# Shaping a minibinder against the bacterial UPF0235 protein GWP04_01255

The target, GWP04_01255: MPPFRAHPEGTEVTVWVVPGASRTEVAGLHDGALRVRVAAPPEGGKANKAVVRMIAEKTGVRVRLMSGTASRRKRLLIEGLTPREAAKSLLSSAGS

The starting binder, 64 residues long: SESEEFRRAATELFDALDGSGSAAELRRIFREYSKNAPPEYRELLYLIFWIYMEDLAEEKAKKQ

Here is the predicted structure of the unmutated complex.
């Protein structure tokens, strides 16, 4: 299953969150998910907020957590972008 | 870093595939990259290729 799927409201991305990192960044792929390091502790809401904020900043659109509040594997909705637009925003080094 | 290398590889693939307007050209580019891709980039190749093929199929459906 690819980590980006079309959704009626945009694109759903599946991420694998690695907390406690030195910085927040997209760091590769992990078992059908986008591997994301976050510079937040693993406690519930902090890592979730960090990943949502980072994806919203990189894509320029509203991002919502759809599932996985207490799980490393999370699904997020990236509003209004196609899978290609979302993937280019998150995977590309341009605009870093 | 490995994160920077990952993003650089993805950028290169996007650039190569953005130049194509046909399924045949997308498949040709994918085959060429697949011949020489290190194993750690195989998932990335499939992901980006699949995204472009789906996007092309969507564009063709709108024009019919």
């Amino acid at each position: 299953m690819p980590p980006f799927r079309a959704h009626p409201e945009g694109t759903e991305v599946t991420v694998w969150v690695v907390p406690g990192a030195s910085r927040t960044e997209v760091a590769g792929l992990h078992d059908g998910a986008l591997r994301v390091r976050v510079a937040a502790p693993p406690e519930g809401g902090k890592a979730n907020k960090a990943v949502v904020r980072m994806i919203a900043e990189k894509t320029g659109v509203r991002v919502r957590l759809m599932s996985g509040t207490a799980s490393r594997r999370k699904r997020l909705l990236i509003e209004g972008l196609t899978p290609r637009e979302a993937a280019k925003s998150l995977l590309s080094s341009a605009g870093s | 870093s490995e994160s920077e290398e990952f993003r650089r590889a993805a950028t290169e693939l996007f650039d190569a595939l953005d130049g194509s307007g046909s399924a045949a050209e997308l498949r040709r580019i994918f085959r060429e990259y697949s011949k020489n891709a290190p194993p750690e980039y195989r998932e990335l190749l499939y992901l980006i290729f699949w995204i472009y093929m789906e996007d092309l199929a969507e564009e063709k459906a709108k024009k019919q």

The site combines strand residues of the target, including Phe4, Glu25 to Leu29 and Arg37, with a helical stretch carrying Arg84, Lys88 and Leu91. The binder meets it with helices 1 and 3. All structures and effects on binding described here are computed, not measured.

## Asp18 and helix 3

What happens on changing the binder's aspartate 18 to glutamate and leucine 47 to isoleucine? Asp18 forms a salt bridge with target Lys88, and Leu47 rests against target Pro3, Phe4 and Leu29. Predicted affinity is far lower than for the starting design. The binder has no reliable placement, and the effects of the two edits cannot be separated here.

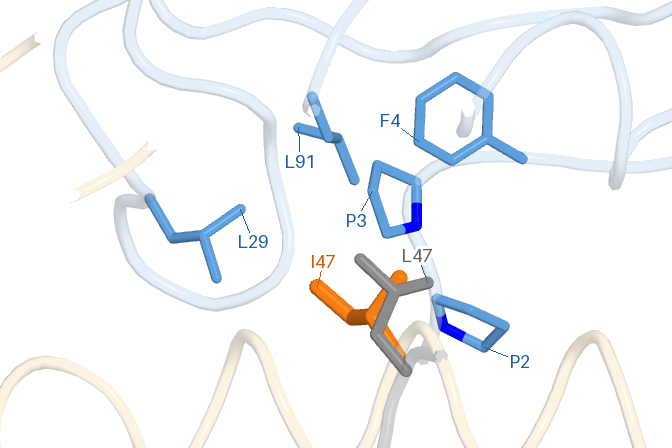
Leucine 47 to isoleucine near target Pro3, Phe4 and Leu29, with the old side chain gray, the new one orange and target residues blue. Dashes in these pictures mark polar contacts in a single prediction; the text goes by what most predictions agree on, which may be fewer bonds.

What if aspartate 18 to glutamate comes with tyrosine 46 to serine? Unlike Asp18, Tyr46 has no steady partner on the target. This variant also has much lower predicted affinity, and its position is too uncertain for contacts to be read.

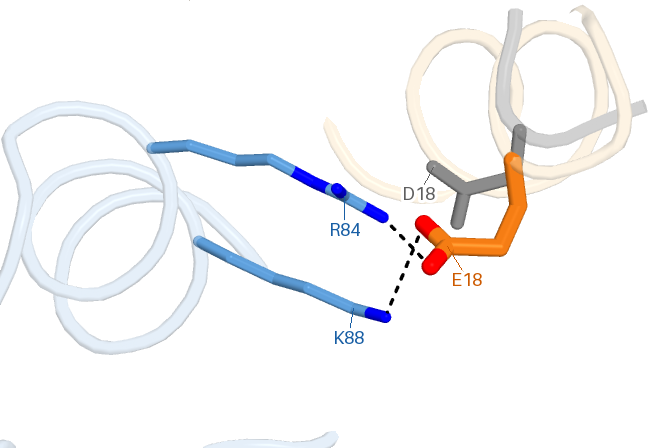
Aspartate 18 to glutamate, with target Arg84 and Lys88.

How does aspartate 18 to glutamate fare with tyrosine 52 to tryptophan? The old residues touch target Lys88 and Arg84, respectively. Predicted affinity is again far lower, with no dependable binding arrangement. Suspicion falls on the shared glutamate, which keeps aspartate's charge but is one carbon longer.

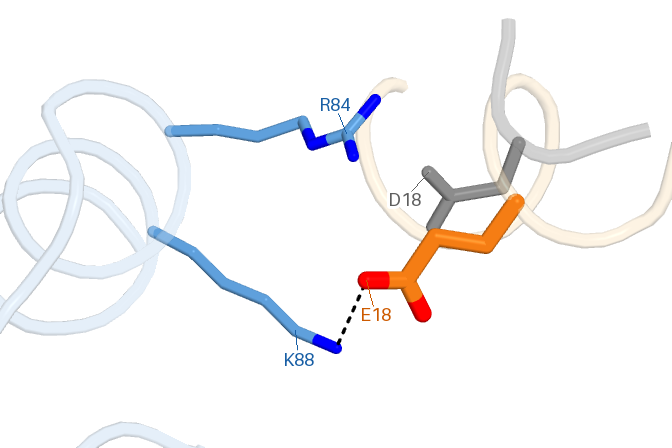
Target Arg84 and Lys88 beside the edit of aspartate 18 to glutamate.

What does leucine 47 to isoleucine do alone, where the binder meets target Pro3, Phe4 and Leu29? Predicted affinity is about the same, so the starting design stays. Ile47 keeps target Pro3 and Leu29 but loses Phe4. New contacts from binder Ile48 to target Leu91 and binder Ile51 to target Pro83 may offset losses here and on helix 1.

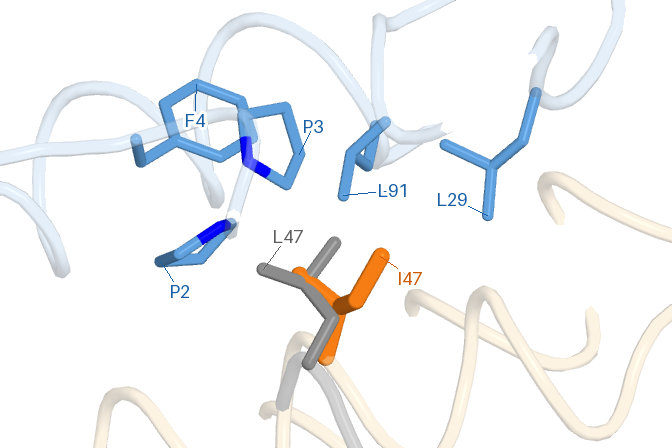
Leucine 47 to isoleucine, with target Pro3, Phe4, Leu29 and Leu91.

What comes of changing glutamate 59 to arginine, at a helix 3 position with no steady target contact? Predicted affinity is higher, and this variant becomes the best design so far. Arg59 makes no steady contact either, but binder Asp55 now packs against its salt-bridge partner, target Arg84. The benefit may be indirect, perhaps from removing a negative charge one turn from Asp55.

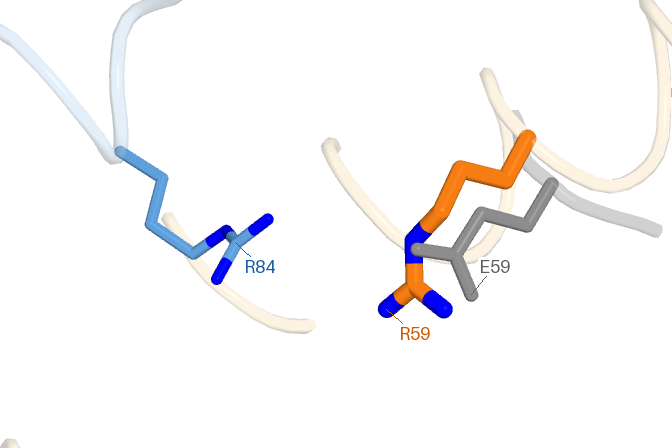
Glutamate 59 to arginine, with target Arg84.

## The target's strand and its basic patch

With Arg59 carried forward, what follows from serine 3 to alanine plus aspartate 18 to glutamate? Ser3 hydrogen-bonds to target Glu25 and Arg37 and touches Ala27, while Asp18 pairs with target Lys88. Predicted affinity is far lower. Ala3 lies against target Glu25 and Ala27 without the hydrogen bonds, and Glu18 bridges to target Arg84 and Lys88. Either edit could be responsible.

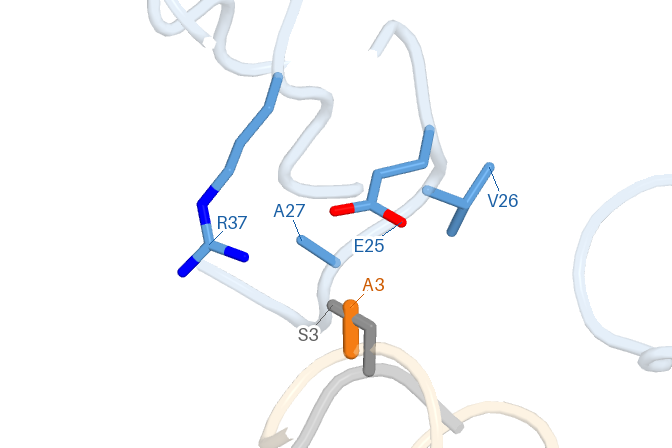
Serine 3 to alanine, with target Glu25, Ala27 and Arg37.

And serine 3 to alanine by itself? Removing the hydroxyl that bonds to target Glu25 and Arg37 leaves predicted affinity much lower. Ala3 still touches target Glu25 and Ala27, and binder Glu2 gains a salt bridge to target Arg37. In this design, those contacts apparently cannot replace the hydrogen bonds.

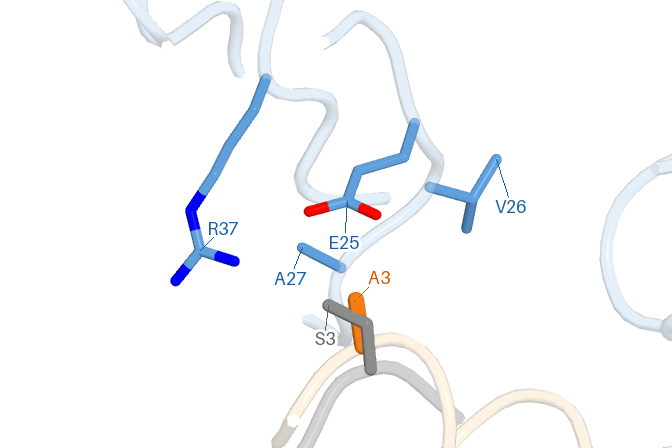
Target Glu25, Val26, Ala27 and Arg37 around the edit of serine 3 to alanine.

What about aspartate 18 to glutamate by itself, opposite target Lys88? This edit alone makes predicted affinity far lower. Glu18 forms salt bridges with both Arg84 and Lys88 of the target, so the contacts do not explain the loss. The longer, more flexible side chain may be costlier to hold in place.

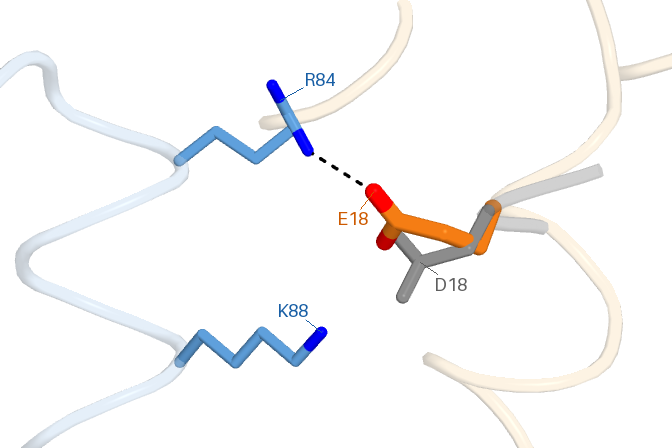
Aspartate 18 to glutamate, shown with target Arg84 and Lys88.

## The nonpolar surface around target Leu29

How does the binder respond to changing phenylalanine 6 to valine? The ring lies across target Gly28, Leu29 and Leu91. Predicted affinity comes out much lower. Val6 makes no steady contact, and binder Arg7 loses its salt bridge to target Glu25 and its hydrogen bond to the Val26 backbone. The ring probably anchors this end of helix 1 across a gap that valine cannot span.

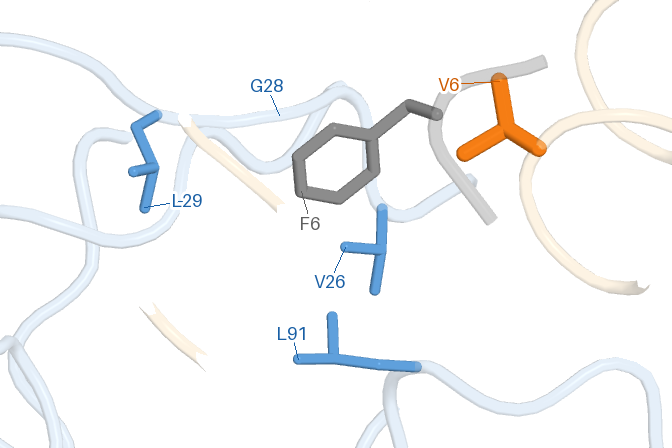
Phenylalanine 6 to valine, with target Gly28, Leu29 and Leu91.

What does leucine 47 to phenylalanine do against target Pro3, Phe4 and Leu29? The variant has far lower predicted affinity. The ring reaches target Met1, Pro2 and Gly32 but loses Phe4, and binder Phe6 loses target Leu29. Since isoleucine is tolerated here, the ring's bulk may be disturbing the neighboring packing.

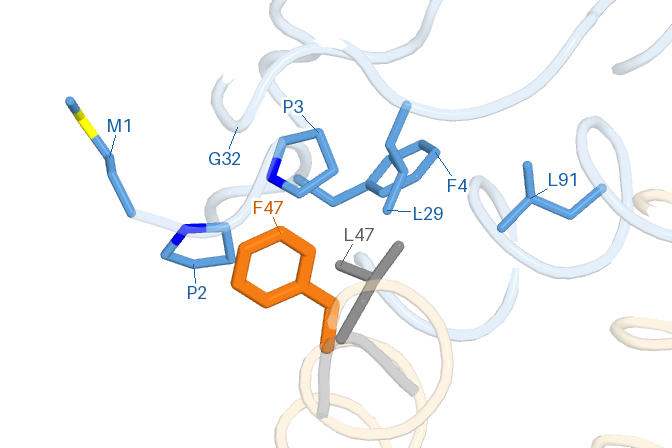
Leucine 47 to phenylalanine, with target Met1 to Phe4, Leu29 and Gly32.

## Position 52 and target Arg84

What results from serine 3 to alanine with tyrosine 52 to tryptophan? Ser3 bonds to target Glu25 and Arg37, and Tyr52 leans on target Arg84. Predicted affinity is far lower. Trp52 covers target Arg84 and Lys88, but Ala3 only grazes target Glu25. The alanine, already costly alone, could account for the result.

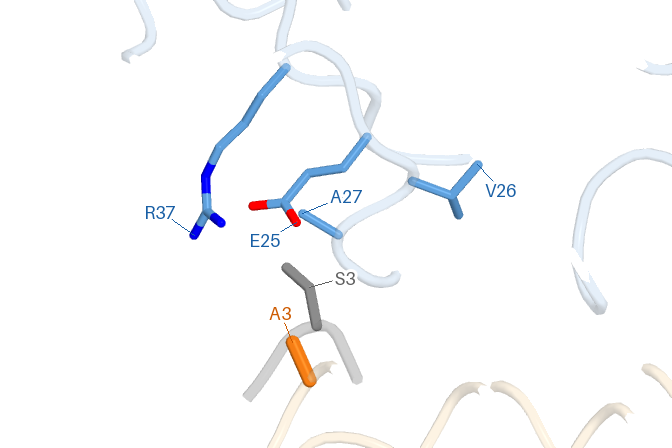
Serine 3 to alanine, near target Glu25, Ala27 and Arg37.

How does tyrosine 52 to glutamate compare, replacing the ring against target Arg84 with an acid? Predicted affinity is lower. Glu52 does form a salt bridge with that arginine, but binder Ile51 loses target Phe4. An aromatic face may suit this spot better, especially as binder Asp55 already supplies a countercharge.

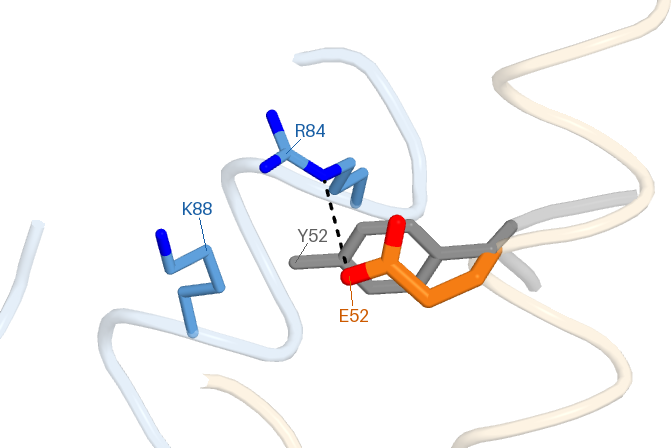
Tyrosine 52 to glutamate, with target Arg84 and Lys88.

What about proline 38 to serine with tyrosine 52 to tryptophan? Pro38 sits in a loop without steady target contact, while Tyr52 touches target Arg84. Predicted affinity is higher, and both edits join Arg59 in the best design so far. Trp52 spans target Arg84 and Lys88, binder Phe6 gains target Val26 and Leu34, and Ser38 finds no steady partner. The broader ring, the altered loop or both may be responsible.

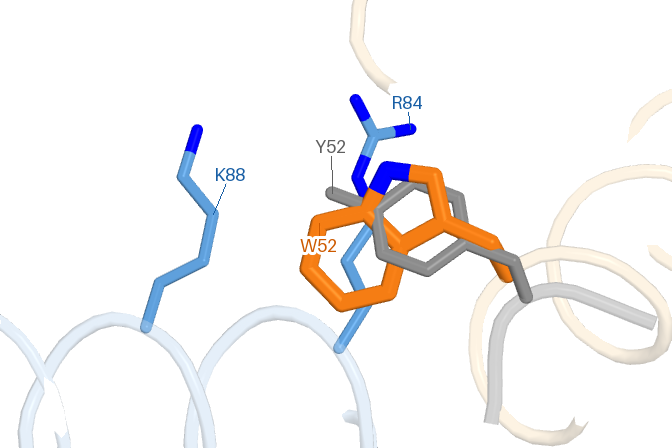
Tyrosine 52 to tryptophan, with target Arg84 and Lys88.

## Helix 1 and a binder loop

What is the effect of serine 3 to isoleucine with phenylalanine 6 to threonine? Ser3 now bonds to target Glu25 and touches Ala27, and Phe6 covers target Val26 to Leu29, Leu34 and Leu91. Predicted affinity is much lower. The binder shifts, and neither new residue holds a contact. As with valine at position 6, losing the ring is a likely cause, though Ile3 may contribute.

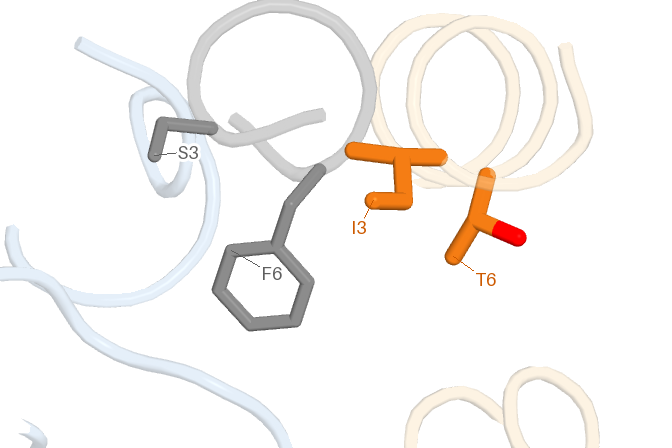
Phenylalanine 6 to threonine and serine 3 to isoleucine, with the old binder overlaid on the new pose.

What does lysine 35 to alanine do, in a loop position without a steady target partner? Predicted affinity is essentially unchanged, and the edit is not kept. Ala35 has no partner either, which suggests that this side chain matters little to the interface.

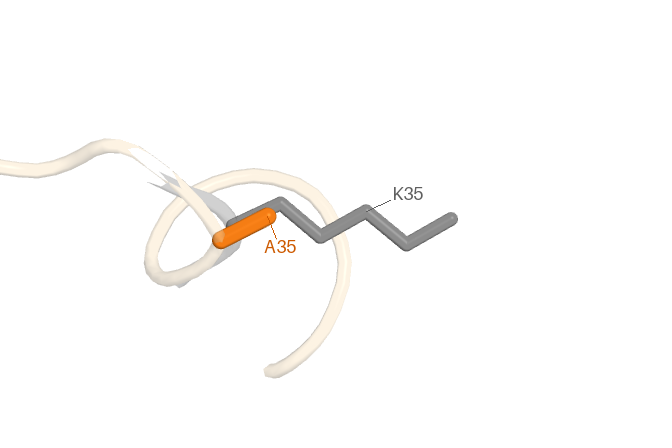
The binder's edit of lysine 35 to alanine.

How do serine 3 to glycine and phenylalanine 14 to tryptophan fare together? Ser3 bonds to target Glu25, and Phe14 sits against target Ala87, Lys88, Leu91 and Ser92. The pair gives far lower predicted affinity. Gly3 only brushes the strand, Trp14 trades target Leu91 and Ser92 for Arg84, and binder Asp18 loses its bridge to target Lys88. Tryptophan may crowd that bridge, and glycine may loosen the helix.

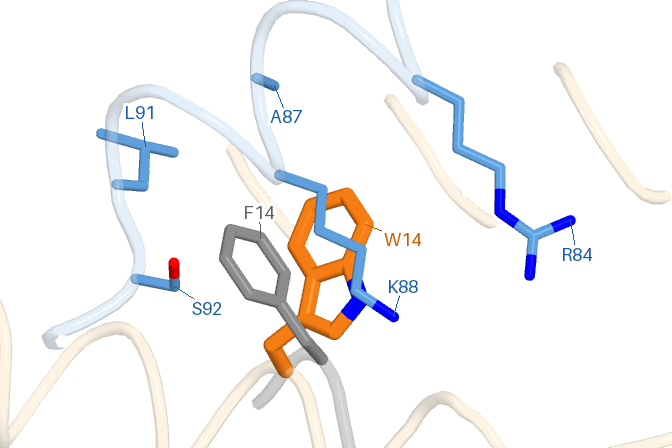
Phenylalanine 14 to tryptophan, with target Arg84, Ala87, Lys88, Leu91 and Ser92.

What happens with serine 3 to tyrosine and arginine 7 to phenylalanine? Both old residues engage target Glu25, and Arg7 also hydrogen-bonds to the backbone of target Val26. Predicted affinity is far lower, and the binder cannot be placed reliably. Two bulky rings plausibly fit this polar edge poorly.

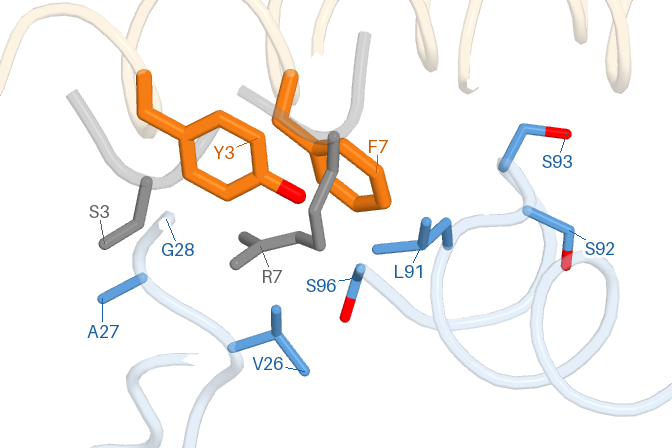
Arginine 7 to phenylalanine and serine 3 to tyrosine, with target Val26 to Gly28 and Leu91 to Ser93.

What about serine 3 to alanine with phenylalanine 14 to isoleucine? Ser3 meets target Glu25 and Ala27, while Phe14 meets target Ala87, Lys88, Leu91 and Ser92. Predicted affinity is higher, so both edits enter the best design so far. Ala3 rests on target Glu25 and Ala27, and Ile14 only on target Lys88. Binder Glu2 pairs with target Arg37, and binder Arg7 exchanges its bonds to target Glu25 and Val26 for one to Ser93.

The same alanine is costly in an earlier design, even with that Glu2 bridge, so its effect seems to depend on its surroundings. The smaller residue at position 14 may let helix 1 settle differently, but no variant isolates it.

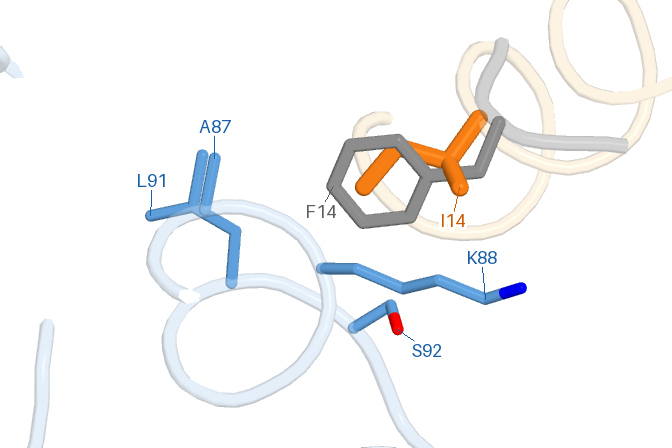
Phenylalanine 14 to isoleucine, with target Ala87, Lys88, Leu91 and Ser92.

What follows from glutamate 5 to arginine with aspartate 18 to glutamate? Glu5 has no steady target contact, while Asp18 now bridges to target Arg84 and Lys88. Predicted affinity is much lower. The binder moves, Glu18 scarcely reaches target Arg84, and binder Glu2 and Ala3 lose their partners. Arg5 makes no steady contact. Given its earlier effect alone, Glu18 is the likelier cause.

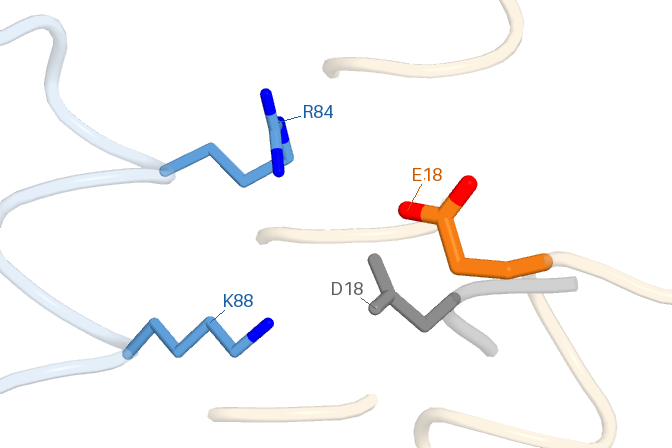
Aspartate 18 to glutamate, alongside target Arg84 and Lys88.

## The whole interface

The best design overall: SEAEEFRRAATELIDALDGSGSAAELRRIFREYSKNASPEYRELLYLIFWIWMEDLAERKAKKQ

It carries serine 3 to alanine, phenylalanine 14 to isoleucine, proline 38 to serine, tyrosine 52 to tryptophan and glutamate 59 to arginine. Its predicted affinity is far higher than the starting design's, and its interface is modelled with confidence.

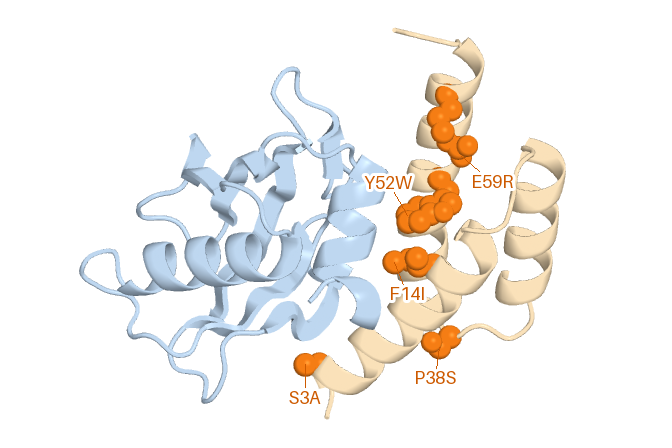
The final complex, with the target pale blue, the binder pale orange and the side chains that differ from the start as orange spheres.

The predictions favor a binder with a nonpolar center and closely fitted charges beside it. In the center, they favor phenylalanine at position 6, lying across the target's Val26 to Leu29 and Leu91, and a medium aliphatic side chain at 47, near target Pro3. Opposite target Arg84 and Lys88, they favor the short acid aspartate at 18 and an aromatic ring at 52. Arginine is preferred to glutamate at 59, although it ends up near the like charge of target Arg84. Binder Ala10, Thr11, Ile51 and Asp55 also make contacts, but no variant tests them.

Positions 3 and 14 are best judged together: serine is favored at 3 in the variants with Phe14, while alanine is favored only alongside Ile14, in a design that already has Ser38 and Trp52. The predictions argue against glutamate at 18 or 52, a small side chain at 6 and phenylalanine at 47. On the weaker evidence of paired edits, they also discourage tryptophan at 14 and rings at 3 and 7. On this target, an added salt bridge or a wider spread of contacts does not by itself mean higher predicted affinity.